# Designing a minibinder against the flagellar chaperone FliS

A lone tryptophan sits among the leucines, isoleucines and charged side chains of a mostly helical site on FliS, a flagellar secretion chaperone from Spirochaetota. This protein is our target, and the binder is a 63-residue miniprotein with three helices.

Target sequence: MNTDPLRAYRQTRVKTASQGQLIVMLYNEGLKQLKTAEREFQSSQPKLELVHNAIVKAQDIITELMVSLDFEKGGDIAQNLFHLYMYFNQKLVDVNLSKDASNLHEVYSLMESLRDAWAEIENTVPRQDHQVTGGVNLAG

Starting binder: MSKFKNQKNLTPEEFMEVVEEARKGTEEERKELLDGFEEAFKLKDGKDRLRKKLEEIFDEKDQ

The predicted pose of the binder on its target:
Amino acid sequence: MNTDPLRAYRQTRVKTASQGQLIVMLYNEGLKQLKTAEREFQSSQPKLELVHNAIVKAQDIITELMVSLDFEKGGDIAQNLFHLYMYFNQKLVDVNLSKDASNLHEVYSLMESLRDAWAEIENTVPRQDHQVTGGVNLAG
Amino acid sequence: MSKFKNQKNLTPEEFMEVVEEARKGTEEERKELLDGFEEAFKLKDGKDRLRKKLEEIFDEKDQ
């Protein structure tokens, strides 16, 4: 009975991840779907069903981020994130209609910037407390 | 008042500028960004929703 070590590793990471780590992982998956759609658009004979499927998967991820927002505790940041995610989903709707990858690139670039901001949080705050130490050797 | 607390209904570009300014700002501004992001995702049961979504995605990849 062969068990895929990569699959076992991913399952353990998901089960033990903090909320911030889960958010970064979701961003990474959304970015992968957007890249898949972009690569298919650029292929010699693009299969638009494959583009559509990748975009829908990215939109599902974005929607999950939206429904996870806490507007009472998150205040203005949660509201601005909600509007930004709505913007992403609308831009992705337009991709299939326009056959133009510029909306894919825009959403990818903005999501990548948000992913990077979240990753900085996860790398500079080890767990529950957000203590900034003077140490330069904290895992980034 | 924090610039994050008083800035509703920003365009996508305006919000990203605020985020990038805070990332490049003082340690207090970066902490405000970090705290705000964390507070934005503290919906009750939100962590379980995120985990279940990732499990669905990875199960699809393994089929």

All structures here are computed, and every effect on binding is a prediction that no experiment has checked. Each trial mutates the reference, meaning the best binder so far, beginning with the starting sequence.

1. Q: Do Gly36Ala and Phe41Tyr leave binding intact? A: Yes, predicted binding is essentially untouched. Ala36 in helix 2 rests against target Ile77, which glycine only grazed. In the following loop, Tyr41 stays against target Ile23, Leu65, Leu69 and Trp118, loses Leu81, and hydrogen-bonds to Tyr85 and the Leu65 backbone. The pocket seems to accept a hydroxyl without rewarding it.

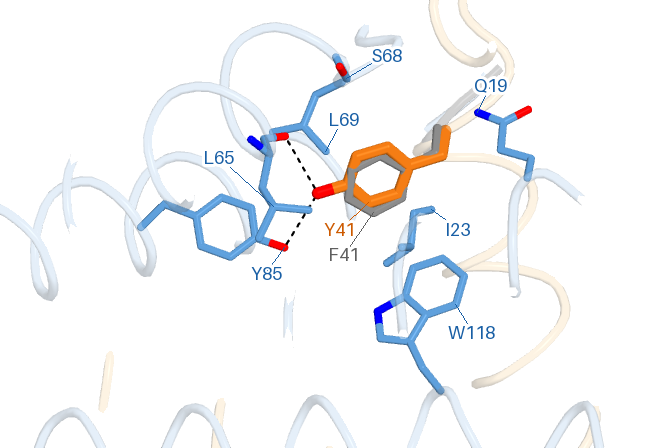
Phe41Tyr beside target Leu65, Tyr85 and Trp118, with the old side chain gray, the new one orange and target residues blue. These views use one predicted model apiece and draw its polar contacts as dashes; some don't hold up in repeat predictions, and the text doesn't count them.

2. Q: Does the Met16Val, Lys47Ser variant represent an improvement? A: No; modeled binding is neither better nor worse. Val16 in helix 1 keeps methionine's contact with target Leu114 and adds Leu84 and Leu110. Ser47 in helix 3 gives up lysine's hold on target Ala17, Ser18, Gln19 and Leu22. Either the effects cancel or both are small.

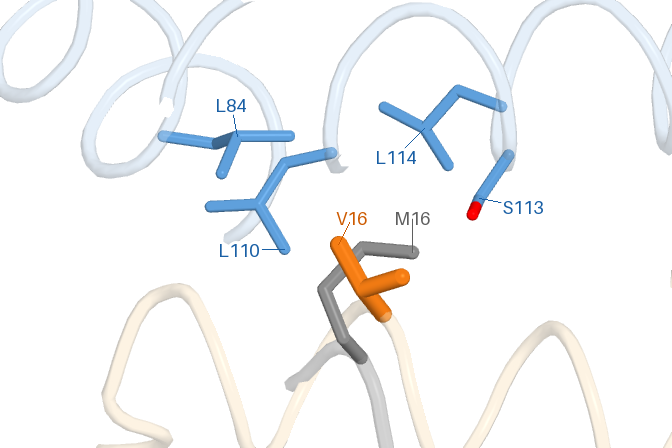
Met16Val near target Leu84, Leu110 and Leu114.

3. Q: Do Gln7Leu and Lys47Ser do anything to binding at all? A: Not really, the prediction is neutral. Loop residue Leu7 keeps a backbone hydrogen bond to target Asn80 and adds one to Asp76, while Ser47 only brushes target Gln19 and Leu22. Again, the lysine's contacts look dispensable.

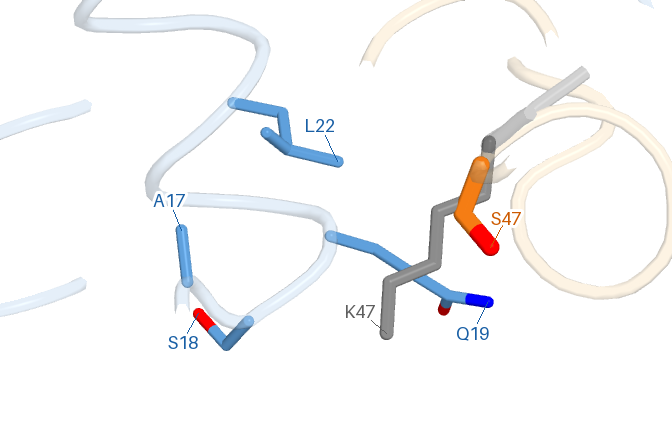
Lys47Ser beside target Ala17, Ser18, Gln19 and Leu22.

4. Q: Do Leu10Lys and Ala40Phe leave binding intact? A: No, they are predicted to impair it severely. Lys10 loses leucine's backbone hydrogen bond to target Asn80. At the end of helix 2, Phe40 trades alanine's contact with target Ala78 for Gly74, Ile77, Leu81 and Trp118, while the binder's Phe37 and Phe41 lose some packing. The ring may crowd its neighbors, although Lys10 could share the blame.

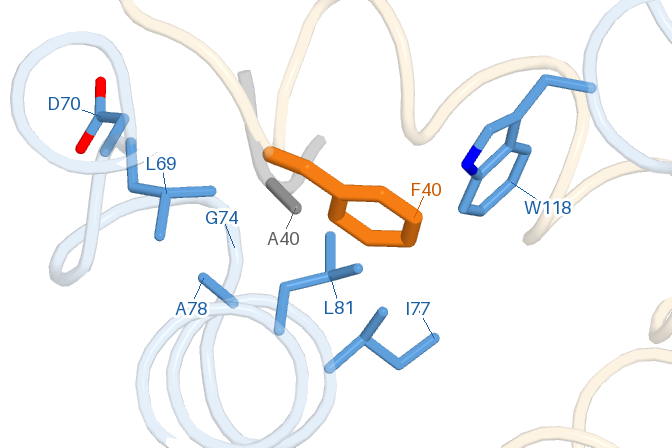
Ala40Phe among target Gly74, Ile77, Ala78, Leu81 and Trp118.

5. Q: Is the Lys42Gly, Lys47Glu variant an improvement? A: No; computed binding stays about level. Loop position 42 hardly reaches the target with either residue. Glu47 retains only target Gln19 among lysine's partners, but the binder's Arg51 gains hydrogen bonds to the target backbone at Lys15 and Ala17, perhaps compensating.

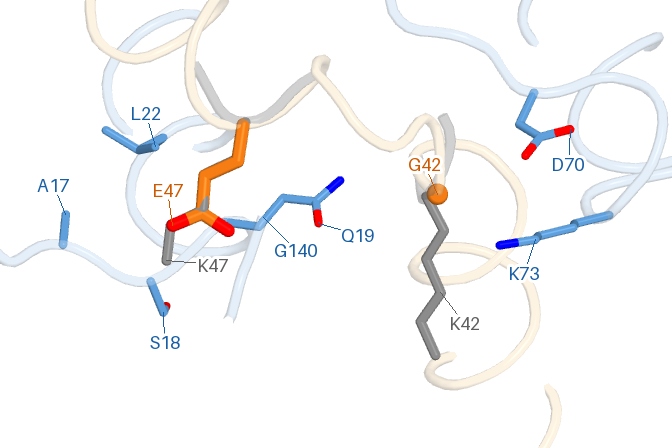
Lys47Glu and Lys42Gly with target Gln19, Leu22, Asp70 and Lys73.

6. Q: Do Arg51Glu and Lys61Arg affect binding at all? A: Not really, they are neutral in the model. In helix 3, Glu51 loses arginine's hydrogen bond to the target Val14 backbone but still lies against Val14 and Leu22. Arg61 preserves the salt bridge to target Glu29, though it sits near positive Lys32 and now Arg10. The retained contacts apparently suffice.

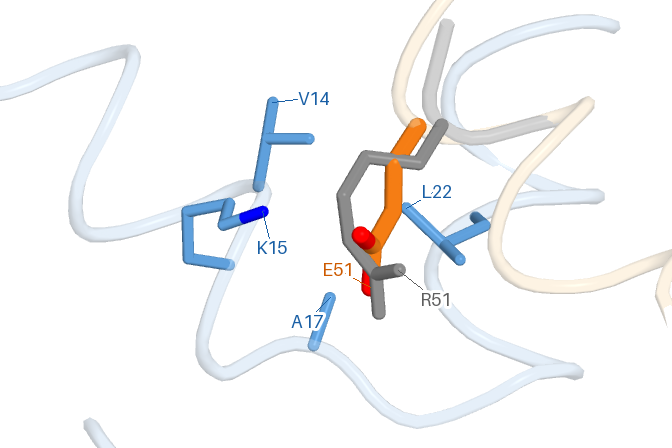
Arg51Glu beside target Val14, Lys15, Ala17 and Leu22.

7. Q: Do Arg30Lys and Leu34Lys leave binding intact? A: Yes, and they improve predicted binding, so this variant becomes the reference. Both lie in helix 2. Position 30 has no lasting target contact before or after, and Lys34 leans on target Ile121 as leucine did, presumably through its hydrocarbon stem. These contacts do not explain the gain.

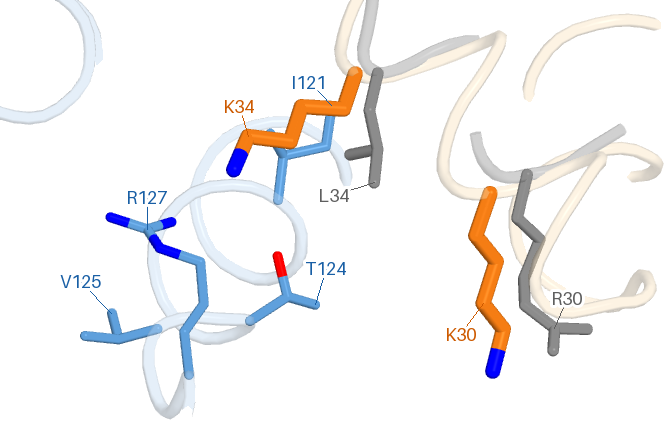
Leu34Lys and Arg30Lys with target Ile121, Thr124, Val125 and Arg127.

8. Q: Does the Phe37Leu, Glu60Leu variant represent an improvement? A: No; predicted binding is neither better nor worse. Leu37 in helix 2 meets target Ile77, Trp118 and Ile121, just as phenylalanine does in this reference. Leu60 replaces a nearly idle glutamate and reaches target Arg7, Arg10 and Gln11, but the binder's Asp62 loses its salt bridge to that Arg10. Gains may offset losses.

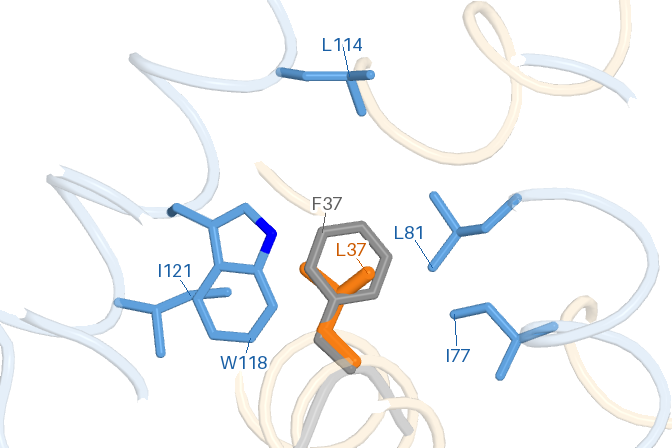
Phe37Leu among target Ile77, Trp118 and Ile121.

9. Q: Do Glu13Lys, Lys42Gly and Glu60Leu do anything to binding? A: Not really, the computed effect is neutral. Binder positions 13 and 42 make little or no contact before or after. Leu60 settles against target Arg7, Arg10, Gln11 and Val14, and the salt bridge from binder Asp62 to target Arg10 disappears again, suggesting another even trade.

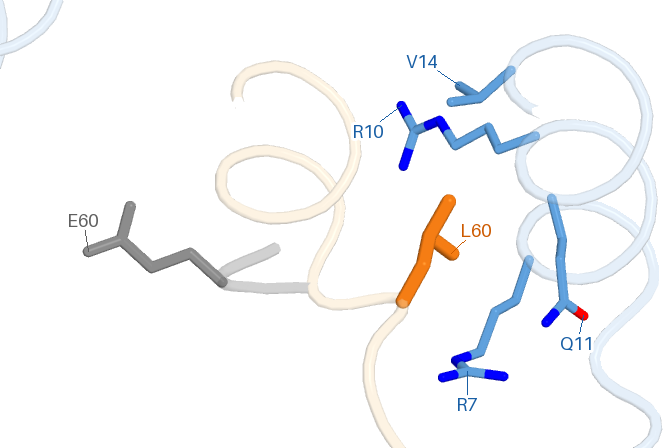
Glu60Leu near target Arg7, Arg10, Gln11 and Val14, with the old binder laid onto the new pose.

10. Q: Do Gln7Leu, Glu13Lys and Glu55Met leave binding intact? A: Yes, and modeled binding improves, so all three enter the reference. Leu7 adds side-chain contact with target Asp76 and Ile77, while losing its backbone bond to Asp76. Lys13 forms a salt bridge with target Glu106, where glutamate made no contact. Met55 extends its position's reach from target Val14 to Gln11. Extra packing and complementary charge plausibly help, but no mutation is isolated, and the first two also appear in neutral variants.

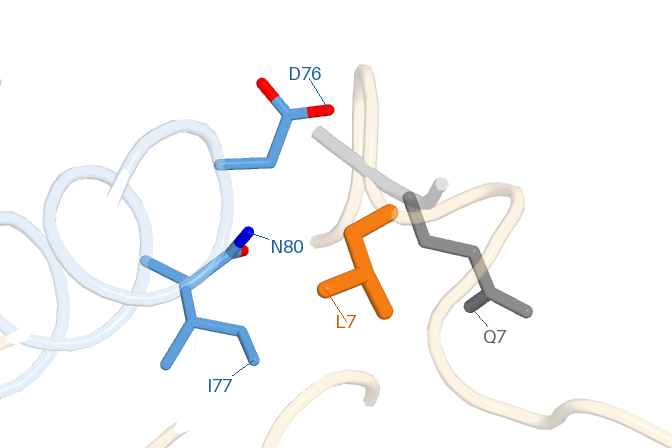
Gln7Leu beside target Asp76, Ile77 and Asn80.

11. Q: Is the Phe41Leu, Leu50Ala variant an improvement? A: No, it is a predicted regression. Leu41 keeps most of the ring's partners but loses target Tyr85. In helix 3, Ala50 holds only target Leu22, giving up Ile23, Leu26 and Ser68. Both mutations shrink nonpolar side chains, probably leaving hydrophobic surface poorly covered.

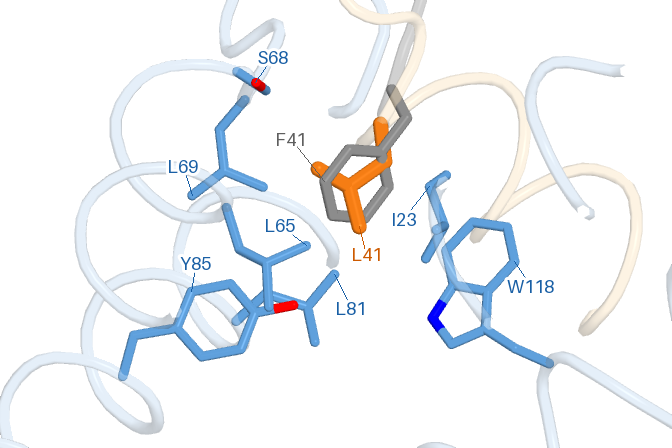
Phe41Leu among target Ile23, Leu65, Tyr85 and Trp118.

12. Q: Do Pro12Phe and Arg49Phe affect binding at all? A: Yes, they greatly weaken it in the model. Phe12 in helix 1 adds target His83 to proline's partners, Leu84 and Tyr87, but the neighboring binder Lys13 loses its salt bridge. Phe49 in helix 3 forfeits arginine's bridge to target Glu64 and scarcely reaches the surface. Lost charge pairing, a disturbed helix 1, or both could be responsible.

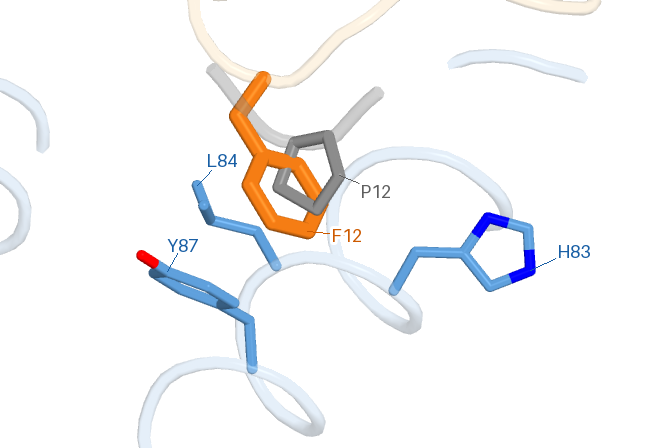
Pro12Phe beside target His83, Leu84 and Tyr87.

13. Q: Do Leu7Ile and Lys47Ile leave binding intact? A: Yes, and they improve computed binding, giving a new reference. Ile7 keeps leucine's contacts with target Asp76, Ile77 and Asn80. Ile47 retains target Gln19 but drops Ser18 and Leu22. Elsewhere, the backbones of binder Glu38, Glu39 and Leu43 gain hydrogen bonds to target Gln19, Gly74 and Asp70, respectively. The benefit may therefore be indirect, through better seating of this stretch.

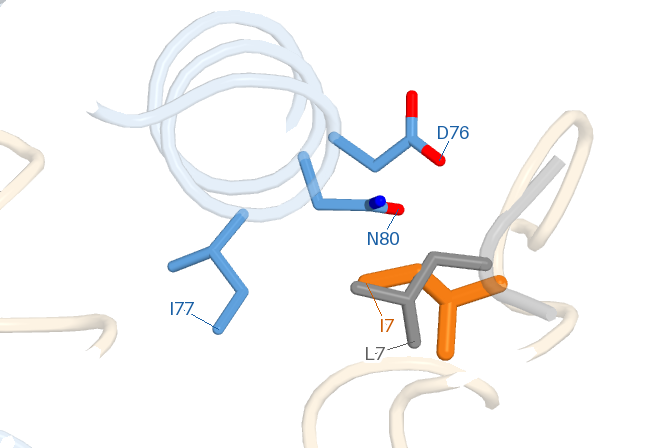
Leu7Ile beside target Asp76, Ile77 and Asn80.

14. Q: Does the Glu32Lys, Phe41Asp variant represent an improvement? A: No, the prediction is a large regression. Position 32 in helix 2 loses only a glancing touch on target Ile77. Asp41 still meets target Gln19, Ile23 and Trp118 but abandons Leu65, Ser68, Leu69 and Tyr85. The aspartate is the likelier cause, since a short, charged side chain fills an oily pocket poorly and is costly to remove from water.

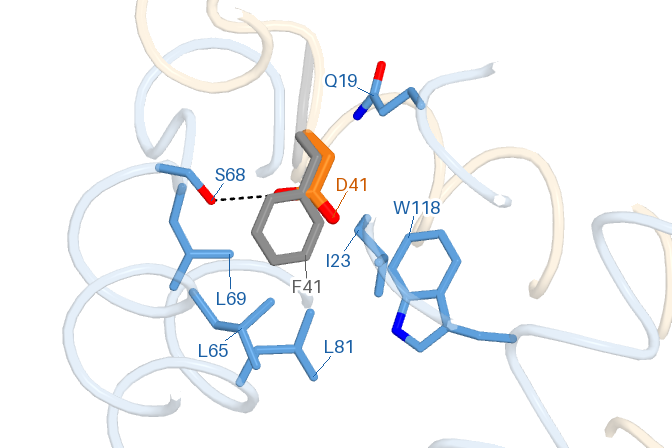
Phe41Asp among target Ile23, Leu65, Leu69 and Trp118.

15. Q: Do Arg23His and Leu54Lys do anything to binding? A: Yes, they sharply weaken predicted binding. His23 in helix 1 replaces arginine's salt bridge to target Glu120 with a hydrogen bond. Lys54 in helix 3 keeps leucine's contacts with target Val14, Met25 and Leu26 and pairs with Glu29, but binder Phe58 loses target Met25 and Glu29. The new bridge may not repay placing charge on a hydrophobic patch, and His23 may add to the cost.

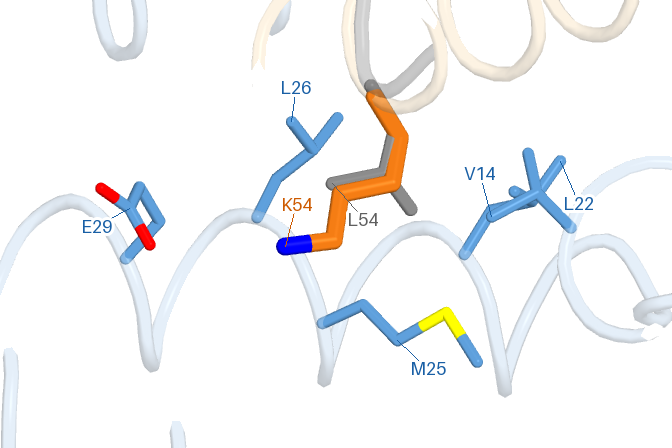
Leu54Lys near target Val14, Met25, Leu26 and Glu29.

16. Q: Do Ile7Leu, Gly36Lys and Phe37Leu leave binding intact? A: No, they impair modeled binding. Leu7 keeps the same partners, and Lys36 makes fuller contact with target Ile77 than glycine did. Leu37 retains target Trp118 and Ile121 but loses Ile77, Leu81 and Leu114. Phenylalanine reaches more widely in this reference than in trial 8, which may explain why leucine is tolerated there.

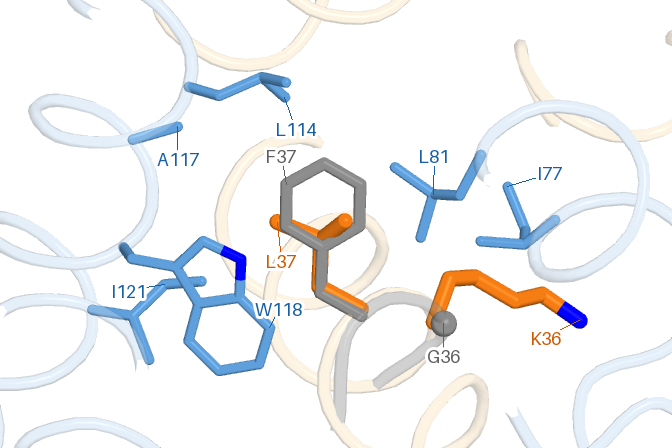
Phe37Leu and Gly36Lys with target Ile77, Leu81, Leu114 and Trp118.

17. Q: Is the Ile7Leu, Phe37Leu, Glu39Lys variant an improvement? A: No, computed binding regresses. Lys39 in helix 2 keeps the backbone hydrogen bond to target Gly74 but leaves Lys73, possibly through charge repulsion. Leu37 again loses target Ile77, Leu81 and Leu114. That repeated loss is suggestive, although both trials also restore Leu7, whose contacts are unchanged.

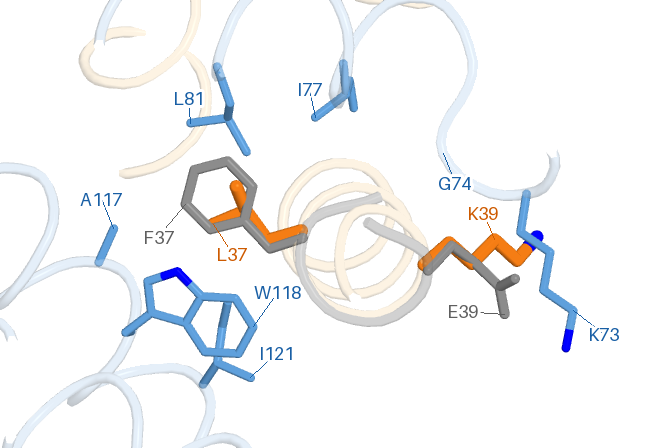
Phe37Leu and Glu39Lys with target Lys73, Gly74, Ile77 and Trp118.

18. Q: Do Glu28Val, Phe37Tyr and Gly46Gln affect binding at all? A: Yes, they are expected to weaken it greatly. Position 28 stays clear of the target. Tyr37 leaves target Ile77, Leu81 and Leu114 for Ile23 and Gly20, hydrogen-bonding to the latter's backbone. In helix 3, Gln46 touches target Ser68 but loses glycine's backbone bond to it. The hydroxyl may redirect the ring, or glycine may allow a backbone shape that glutamine resists.

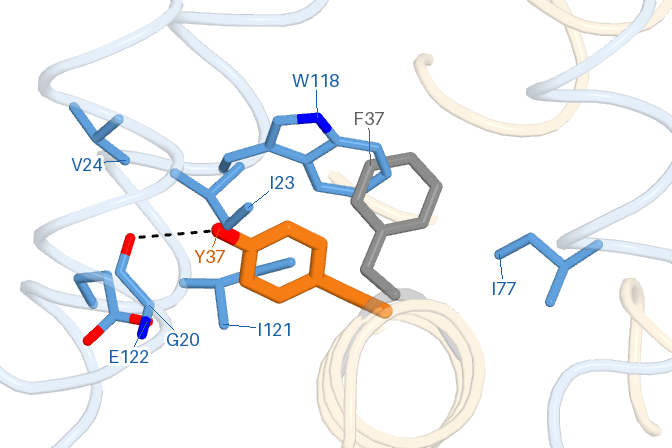
Phe37Tyr among target Gly20, Ile23, Ile77 and Trp118.

The best design overall is the reference from trial 13, predicted to bind far better than the start, with a confidently modeled interface. It carries Gln7Ile, Glu13Lys, Arg30Lys, Leu34Lys, Lys47Ile and Glu55Met.

Final binder: MSKFKNIKNLTPKEFMEVVEEARKGTEEEKKELKDGFEEAFKLKDGIDRLRKKLMEIFDEKDQ

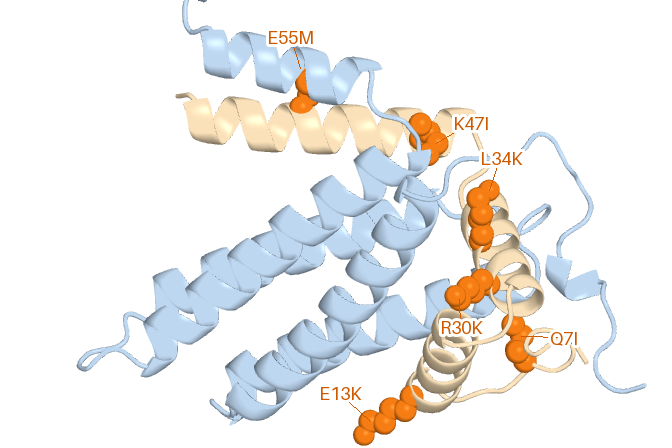
The final complex, with the target pale blue, the binder pale orange and side chains that differ from the start as orange spheres.

What does FliS want from a binder? Because the mutations come in groups, the lesson for each position is an inference. The predictions favor large nonpolar side chains around target Trp118: phenylalanine at binder position 37, and phenylalanine or tyrosine at 41. Along helix 3, they favor Leu50 and Leu54 over the hydrophobic patch around target Leu26. Small residues, Ala40 and Gly46, suit places where the binder's backbone hydrogen-bonds to the target.

Around this core, the predictions favor complementary charges, with binder Lys13, Arg23 and Arg49 facing target Glu106, Glu120 and Glu64, respectively. The binder's nonpolar Ile7, Ile47 and Met55 accompany gains, as do Lys30 and Lys34, while positions 42, 47 and 51 tolerate change. The models argue against putting charge at 41 or 54, shrinking the core side chains, placing tyrosine at 37, or adding aromatic bulk at 12, 40 or 49, even when such a mutation creates new contacts.